# Designing an antibody against a Xanthobacter ribbon-helix-helix protein

The target is a ribbon-helix-helix domain-containing protein from Xanthobacter: MSPKTPHEQAKQNRRSELKRSVVVAGRKTSVTLEAPFWEALQDIARERAVTATGLVNEINAHRATTNLSAAIRIYVLDYYRAQVRSLRATRPHAS

The starting binder is an antibody Fv: VH: QVQLVQSGAEVKKPGASVKVSCKASGYTYTIHVMHWVRQAPGQRPEWMGWIRLDDGKTKYSQKFQDRVNLTRDTSASTVFMELINLRFEDTAIYYCIRGFFGAPWGQGTLVTVSS VL: EIVLTQSPLSLPVTLGQPASISCRSSQDLLDDFGDTYLNWFQQRPGQSPRRLIYKASYLDSGVPDRFSGSGSGTDFTLRISRVEAEDIGVYYCMQLVNSIITFGQGTRLEIK

The site centers on the target's helix from W38 to R48 and the loop that follows, flanked by strand residues R20 and V22 and a later helix bearing Y79 and S86. Binder residues are prefixed VH or VL and numbered sequentially along each chain; unprefixed residues are the target's.

All structures and effects here come from computational prediction, and real binding may differ. Each variant is built from, and compared with, the best design so far, called the reference.

## VL F33E

Would VL F33E make the binder better?

Prediction: Probably not; it looks far worse. In CDR-L1, VL F33 rests against R20, V22, W38, Q42 and A52, and its backbone hydrogen-bonds to R20. With glutamate, no reliable complex emerges. Despite the nearby arginine, this partly hydrophobic patch probably suits a ring better than a charge.

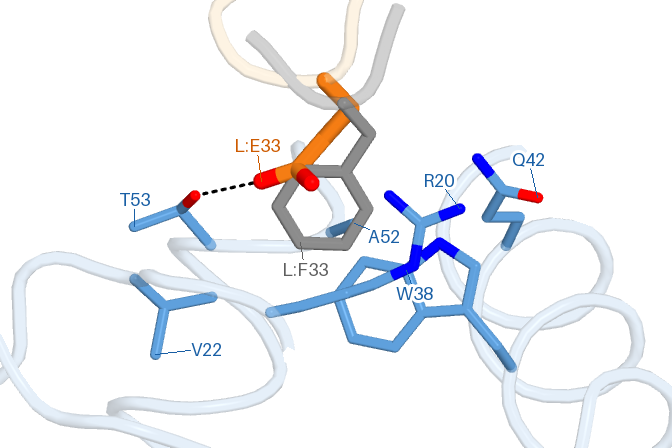
VL F33E beside R20, V22 and W38, with the old side chain gray, the new one orange and target residues blue. Each close-up shows one of several predicted models, with close polar atoms joined by dashes; only those that persist from model to model count as bonds in the text.

## VH V33A, VH F100Y and VL D35T

Is this variant worse at binding the target than the reference?

Prediction: No, it is better. VH A33 gives up valine's packing on R48 and A49 but keeps the backbone hydrogen bond to E47. The ring at VH 100 shifts from E47 to R46, and VL T35 preserves the hydrogen bond to Q42. Elsewhere, VH F101 reaches D43, and VL K55 escapes its like-charge contact with R46. The loops may be seated better, though no single mutation can take the credit. All three carry forward into the new reference.

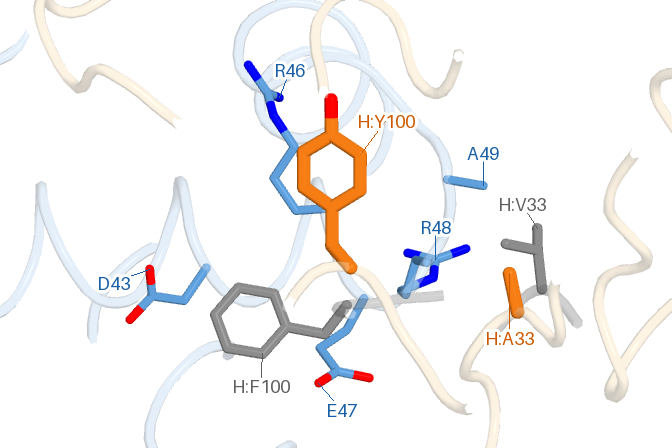
VH V33A and VH F100Y near R46, E47, R48 and A49.

## VL D31N, VL F33Y and VL L96I

True or false: these mutations would cost the binder some of its binding.

Prediction: False; binding is retained at about the same level. VL N31 trades a salt bridge with R46 for a hydrogen bond to Q42. VL Y33 still lies against R20, W38 and Q42, though not V22 or A52, and VL I96 only grazes R46, as leucine does. These conservative swaps seem tolerable together, but the reference stays.

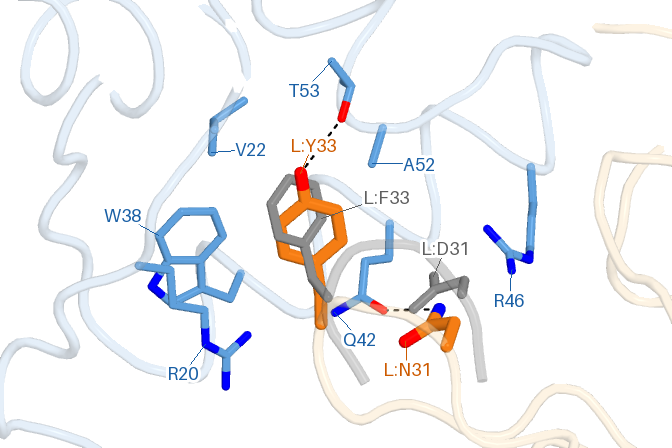
VL F33Y and VL D31N with R20, W38, Q42 and R46.

## VH T28N and VH Y100F

Rank this pair against the reference: which binds more strongly?

Prediction: Neither; they look equivalent. VH N28 loses packing on T90 but keeps the hydrogen bond to S86, which uses its backbone. VH F100 spreads across D43, R46 and E47. The tyrosine hydroxyl therefore seems dispensable, and is unlikely to explain the earlier gain alone. Neither mutation is kept.

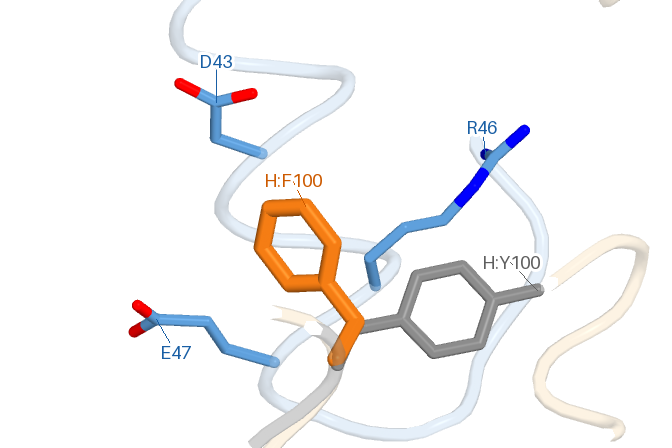
VH Y100F against D43, R46 and E47.

## VH Y27N, VH A33M and VH F101V

Does the binder bind better with these three mutations?

Prediction: No, far worse, with no dependable binding pose. In the reference, VH Y27 brushes S86, L87 and T90, VH A33 bonds to the E47 backbone, and VH F101 touches D43. Methionine may crowd that close backbone pairing, but two rings disappear as well, so the cause is uncertain.

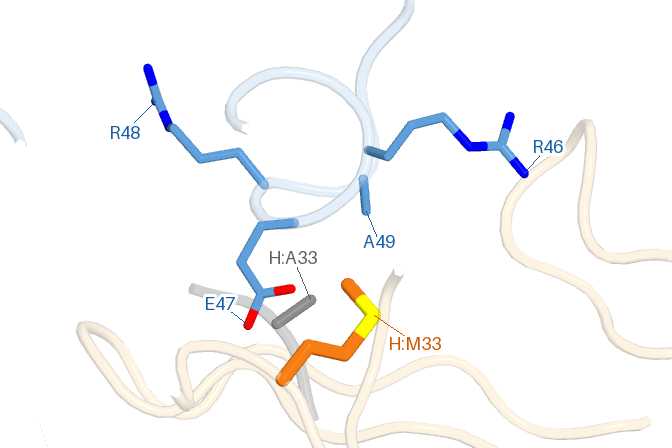
VH A33M near E47, R48 and A49.

## VH Y27H, VL D31L and VL Y37R

Suppose someone swaps in these three. Is that an upgrade?

Prediction: No, a steep downgrade, leaving no credible complex. VH Y27 makes only light contact, but VL D31 forms a salt bridge with R46, and VL Y37 packs on Q42 and R46 while hydrogen-bonding to D43. Removing an acid and adding an arginine beside R46 plausibly turns attraction into repulsion.

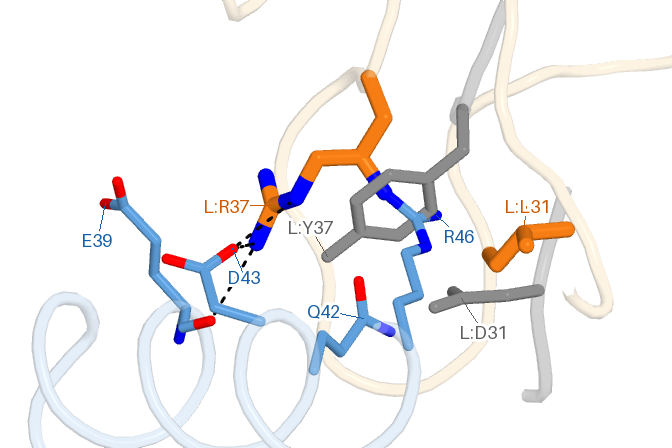
VL Y37R and VL D31L near Q42, D43 and R46.

## VH T30S, VH A33Q and VH F101R

Would this combination make the binder better?

Prediction: Probably not; it looks far worse, and its placement is unresolved. VH T30 has no lasting target contact to lose. Glutamine at VH 33 again puts a long side chain beside the backbone bond to E47, while arginine replaces the ring touching D43. Crowding at VH 33 fits the methionine result, though neither variant isolates it.

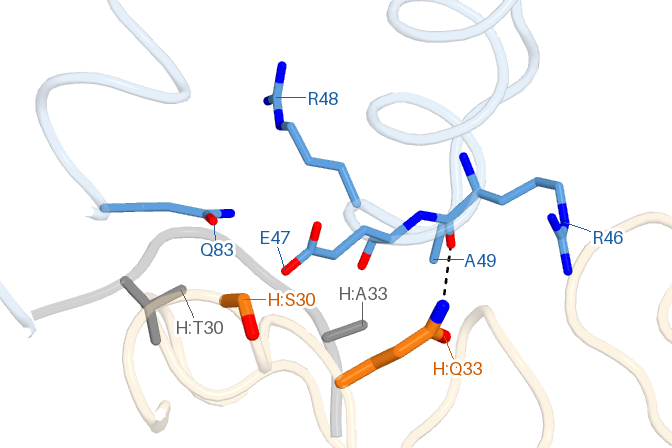
VH A33Q and VH T30S, with E47, R48, A49 and Q83.

## VH Y29D, VH R52A and VL D32H

Is this variant worse at binding than the reference?

Prediction: Yes, much worse, with no convincing pose. In the reference, the VH Y29 backbone bonds to S86, VH R52 lies against R48, and VL D32 just reaches T53. These modest contacts do not readily explain the loss. Replacing tyrosine with a charge might disturb the shape of CDR-H1.

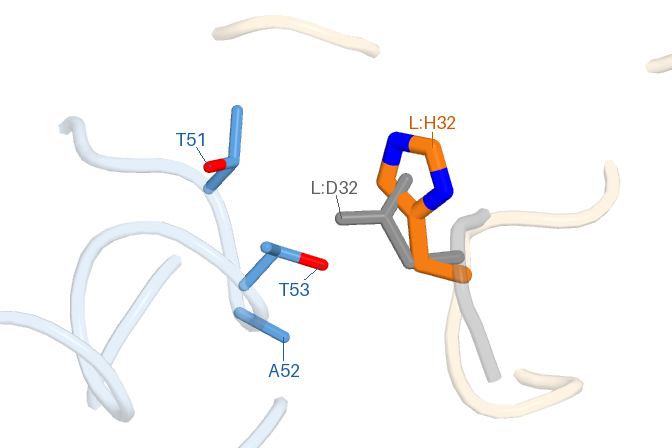
VL D32H near T51, A52 and T53, with the variant overlaid on the earlier design's pose.

## VH H32Y, VH A33D and VL F33L

True or false: these mutations would cost the binder some binding.

Prediction: True, a great deal is lost, along with any clear docking position. VH H32 and VH A33 both meet E47, so the variant puts a larger ring and a potentially repulsive negative charge beside that glutamate. VL L33 also removes the ring from the W38 patch. Any of these could contribute.

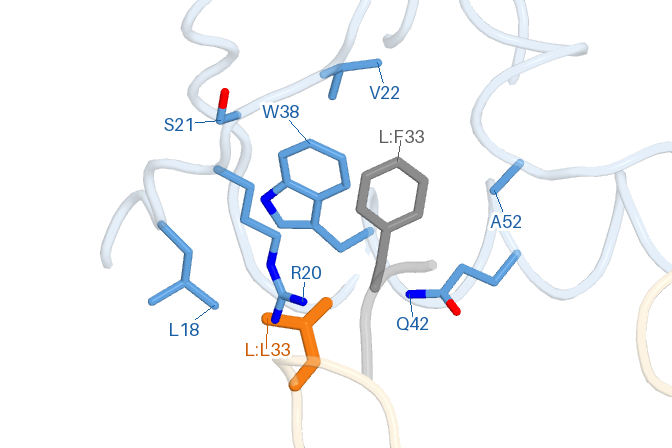
VL F33L near R20, V22 and W38, with the variant superposed on the earlier design's pose.

## VH Y29F, VL F33L and VL L96S

Rank this variant against the reference: which binds more strongly?

Prediction: The reference, by a wide margin; the variant finds no settled pose. VH Y29 bonds to S86 through its backbone, which phenylalanine could also do, and VL L96 only skims R46. The extensively packed VL F33 is the obvious suspect, although the other mutations could alter how their loops are supported.

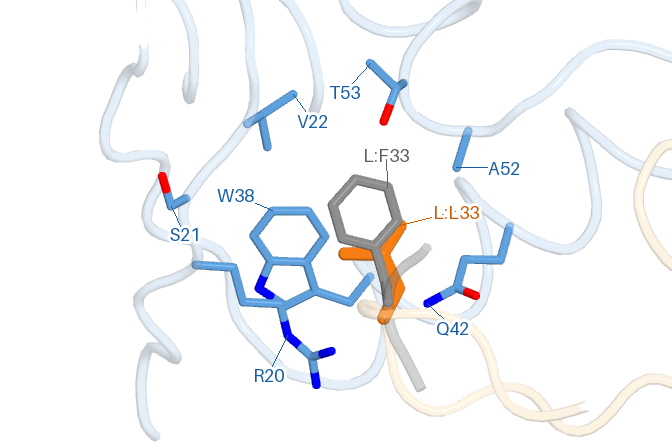
VL F33L with V22, W38 and A52, the variant placed on the earlier design's pose.

## VH H32F, VH G99S and VL F33L

Does the binder bind better with this set?

Prediction: No, worse. VH F32 still packs on E47, and VH S99 adds a hydrogen bond to the R46 backbone. VL L33 keeps R20, W38 and Q42 but loses V22, A52 and its backbone bond to Q42. Leucine can evidently occupy this patch, so it probably does not explain the previous two collapses alone.

Elsewhere, VH Y100 leaves R46, VL Y37 leaves Q42, and VL K55 loses a salt bridge with E39. These losses may outweigh the new hydrogen bond.

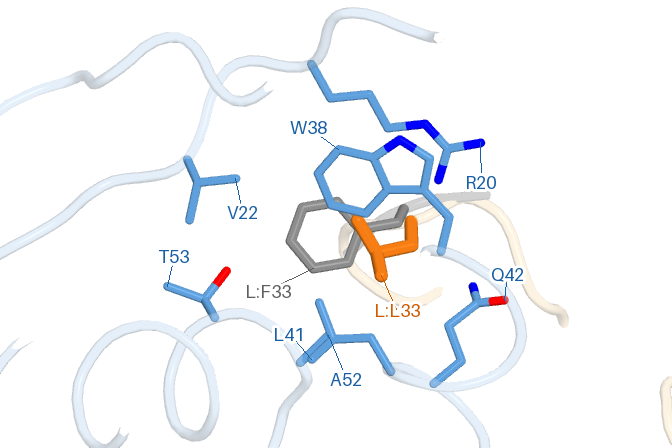
VL F33L among R20, V22, W38 and Q42.

## VL K55V

Suppose someone swaps in VL K55V. Is that an upgrade?

Prediction: No, a severe downgrade, with no trustworthy complex. In the reference, this CDR-L2 lysine forms salt bridges with both E39 and D43, a helical turn apart. Valine is short and uncharged and can replace neither. As the only mutation, it argues strongly for a positive charge facing this acidic pair.

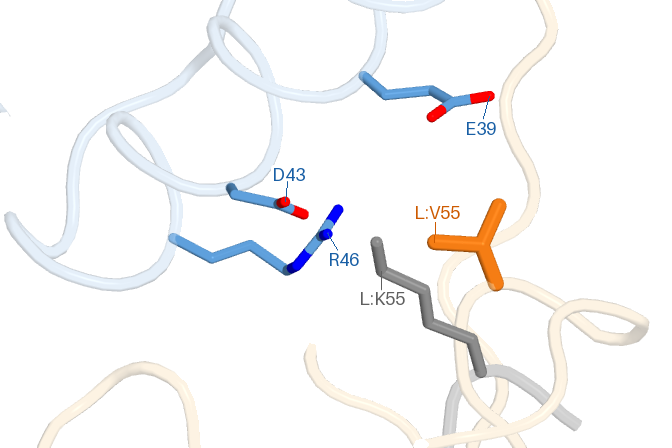
VL K55V beside E39, D43 and R46.

## VH G26F, VL F33T and VL S99R

Would these mutations make the binder better?

Prediction: Probably not; it looks worse, and its pose is uncertain. The reference uses the VH G26 backbone to bond to T90 and VL S99 to touch A49. Both small residues become bulky, while threonine probably covers less of the W38 patch than VL F33 does. Their separate effects cannot be untangled.

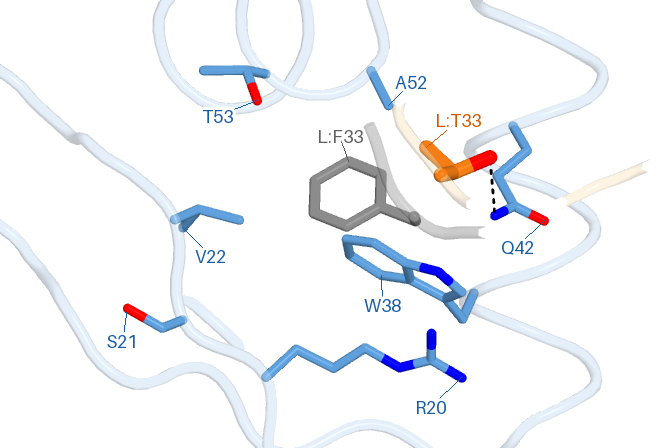
VL F33T near R20, V22, W38 and A52.

## VH Y100R and VH F101W

Is this CDR-H3 variant worse at binding than the reference?

Prediction: Yes, it is worse. VH R100 leaves R46 and forms a salt bridge with E47, while the ring at VH 101 moves from D43 to R46. However, VL D31 loses its salt bridge with R46, and VL Y37 loses its packing on Q42 and a hydrogen bond to D43. The new charge pair seems to come at the expense of the light chain's hold.

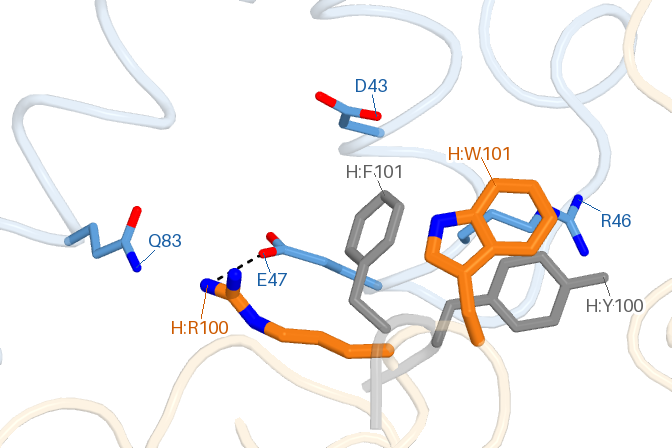
VH Y100R and VH F101W with D43, R46 and E47.

## VH T28A, VH R52F and VH F101Y

True or false: these mutations would cost the binder some binding.

Prediction: True, and the loss is large, with no well-defined complex. Alanine removes the VH T28 side chain that touches T90, a rigid ring replaces VH R52 against R48, and the VH 101 ring at D43 gains a hydroxyl. Both variants that replace VH R52 fare badly, hinting that it matters, but each has other mutations.

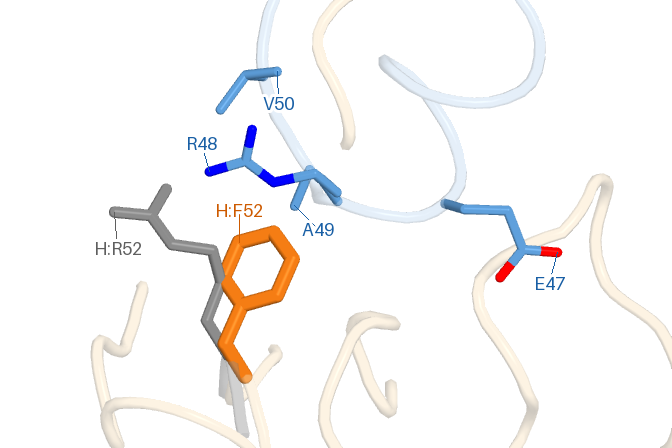
VH R52F near R48, A49 and V50, with the variant overlaid on the earlier design's pose.

## VL Y58R

Rank VL Y58R against the reference: which binds more strongly?

Prediction: The variant appears stronger. Tyrosine hardly reaches E39, whereas arginine forms a salt bridge with it, joining VL K55 at the acidic end of the helix. Backbone hydrogen bonds also appear from VH Y100 to E47 and from VL V97 to R46. This lone mutation earns the credit, probably through charge complementarity, and enters the reference.

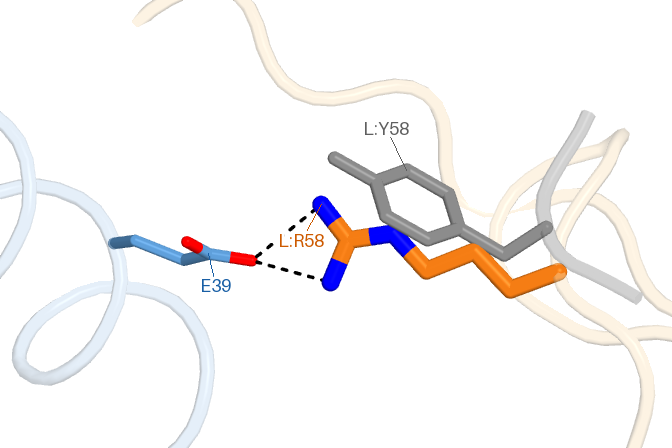
VL Y58R beside E39.

## VH G99A and VH F101R

Does the binder bind better with this pair?

Prediction: Yes, better. In the current reference, VH F101 has no persistent target contact. Arginine there packs on E47, forms a salt bridge with it and hydrogen-bonds to Q83. VH A99 loses glycine's faint contacts with R46 and E47 but may steady the loop. The two backbone bonds just gained disappear.

VH F101R also appears in the poorly performing variant containing VH A33Q, so its effect seems to depend on its companions. Both mutations join the reference, and the credit stays with the pair.

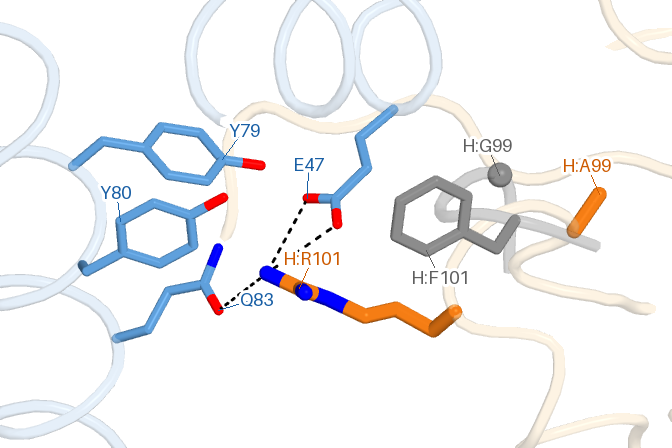
VH F101R and VH G99A with E47, Y79 and Q83, the old binder superposed on the new pose.

## VH T28L and VH L53S

Suppose someone swaps in these two. Is that an upgrade?

Prediction: No, more of a wash. VH L28 keeps the backbone bond to S86, and neither residue at VH 53 steadily touches the target. VH H32 gains a hydrogen bond to Y79, while VH R101 loses its salt bridge with E47, which cautions against crediting that bridge alone for the previous gain. The reference stands.

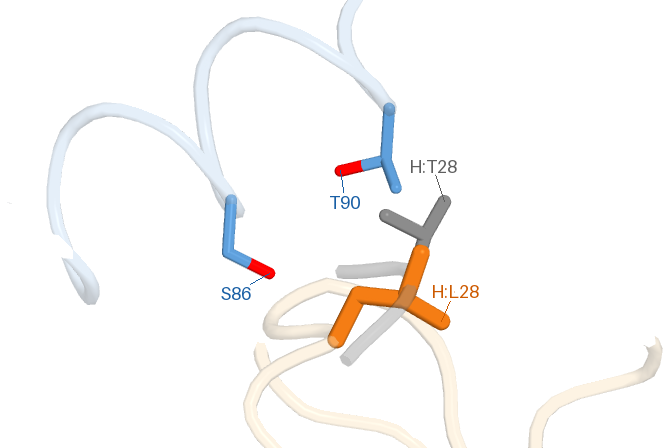
VH T28L near S86 and T90.

## What this target wants

The best design carries VH V33A, VH G99A, VH F100Y, VH F101R, VL D35T and VL Y58R. It is predicted to bind far better than the start, with moderate confidence in the modelled interface.

Its sequence is: VH: QVQLVQSGAEVKKPGASVKVSCKASGYTYTIHAMHWVRQAPGQRPEWMGWIRLDDGKTKYSQKFQDRVNLTRDTSASTVFMELINLRFEDTAIYYCIRAYRGAPWGQGTLVTVSS VL: EIVLTQSPLSLPVTLGQPASISCRSSQDLLDDFGTTYLNWFQQRPGQSPRRLIYKASRLDSGVPDRFSGSGSGTDFTLRISRVEAEDIGVYYCMQLVNSIITFGQGTRLEIK

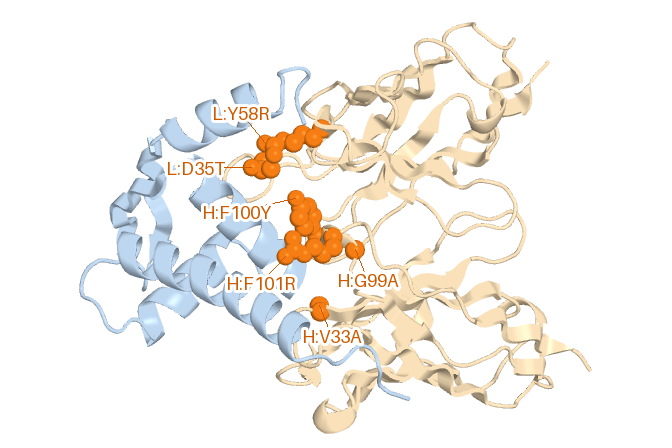
The final complex, with the target pale blue, the binder pale orange and side chains that differ from the start as orange spheres.

The predictions favor positive charges facing the helix's acids: VL K55 at E39 and D43, VL R58 at E39, and VH R98 and VH R101 at E47 and Q83. Between them, Q42, D43 and R46 are met by polar residues at VL 31 and VL 35 and by rings at VL 37 and VH 100.

They also favor an aromatic residue at VL 33 for the W38 patch, and a small one at VH 33, where backbone meets backbone at E47. VH R52 is worth keeping beside R48, while VH 28 appears more forgiving.

The clearest things to avoid are an acid at VL 33 and loss of the VL 55 charge. Evidence from combined mutations also discourages long or acidic side chains at VH 33, and arginine at VL 37 or VH 100, where it may disrupt the contacts around R46.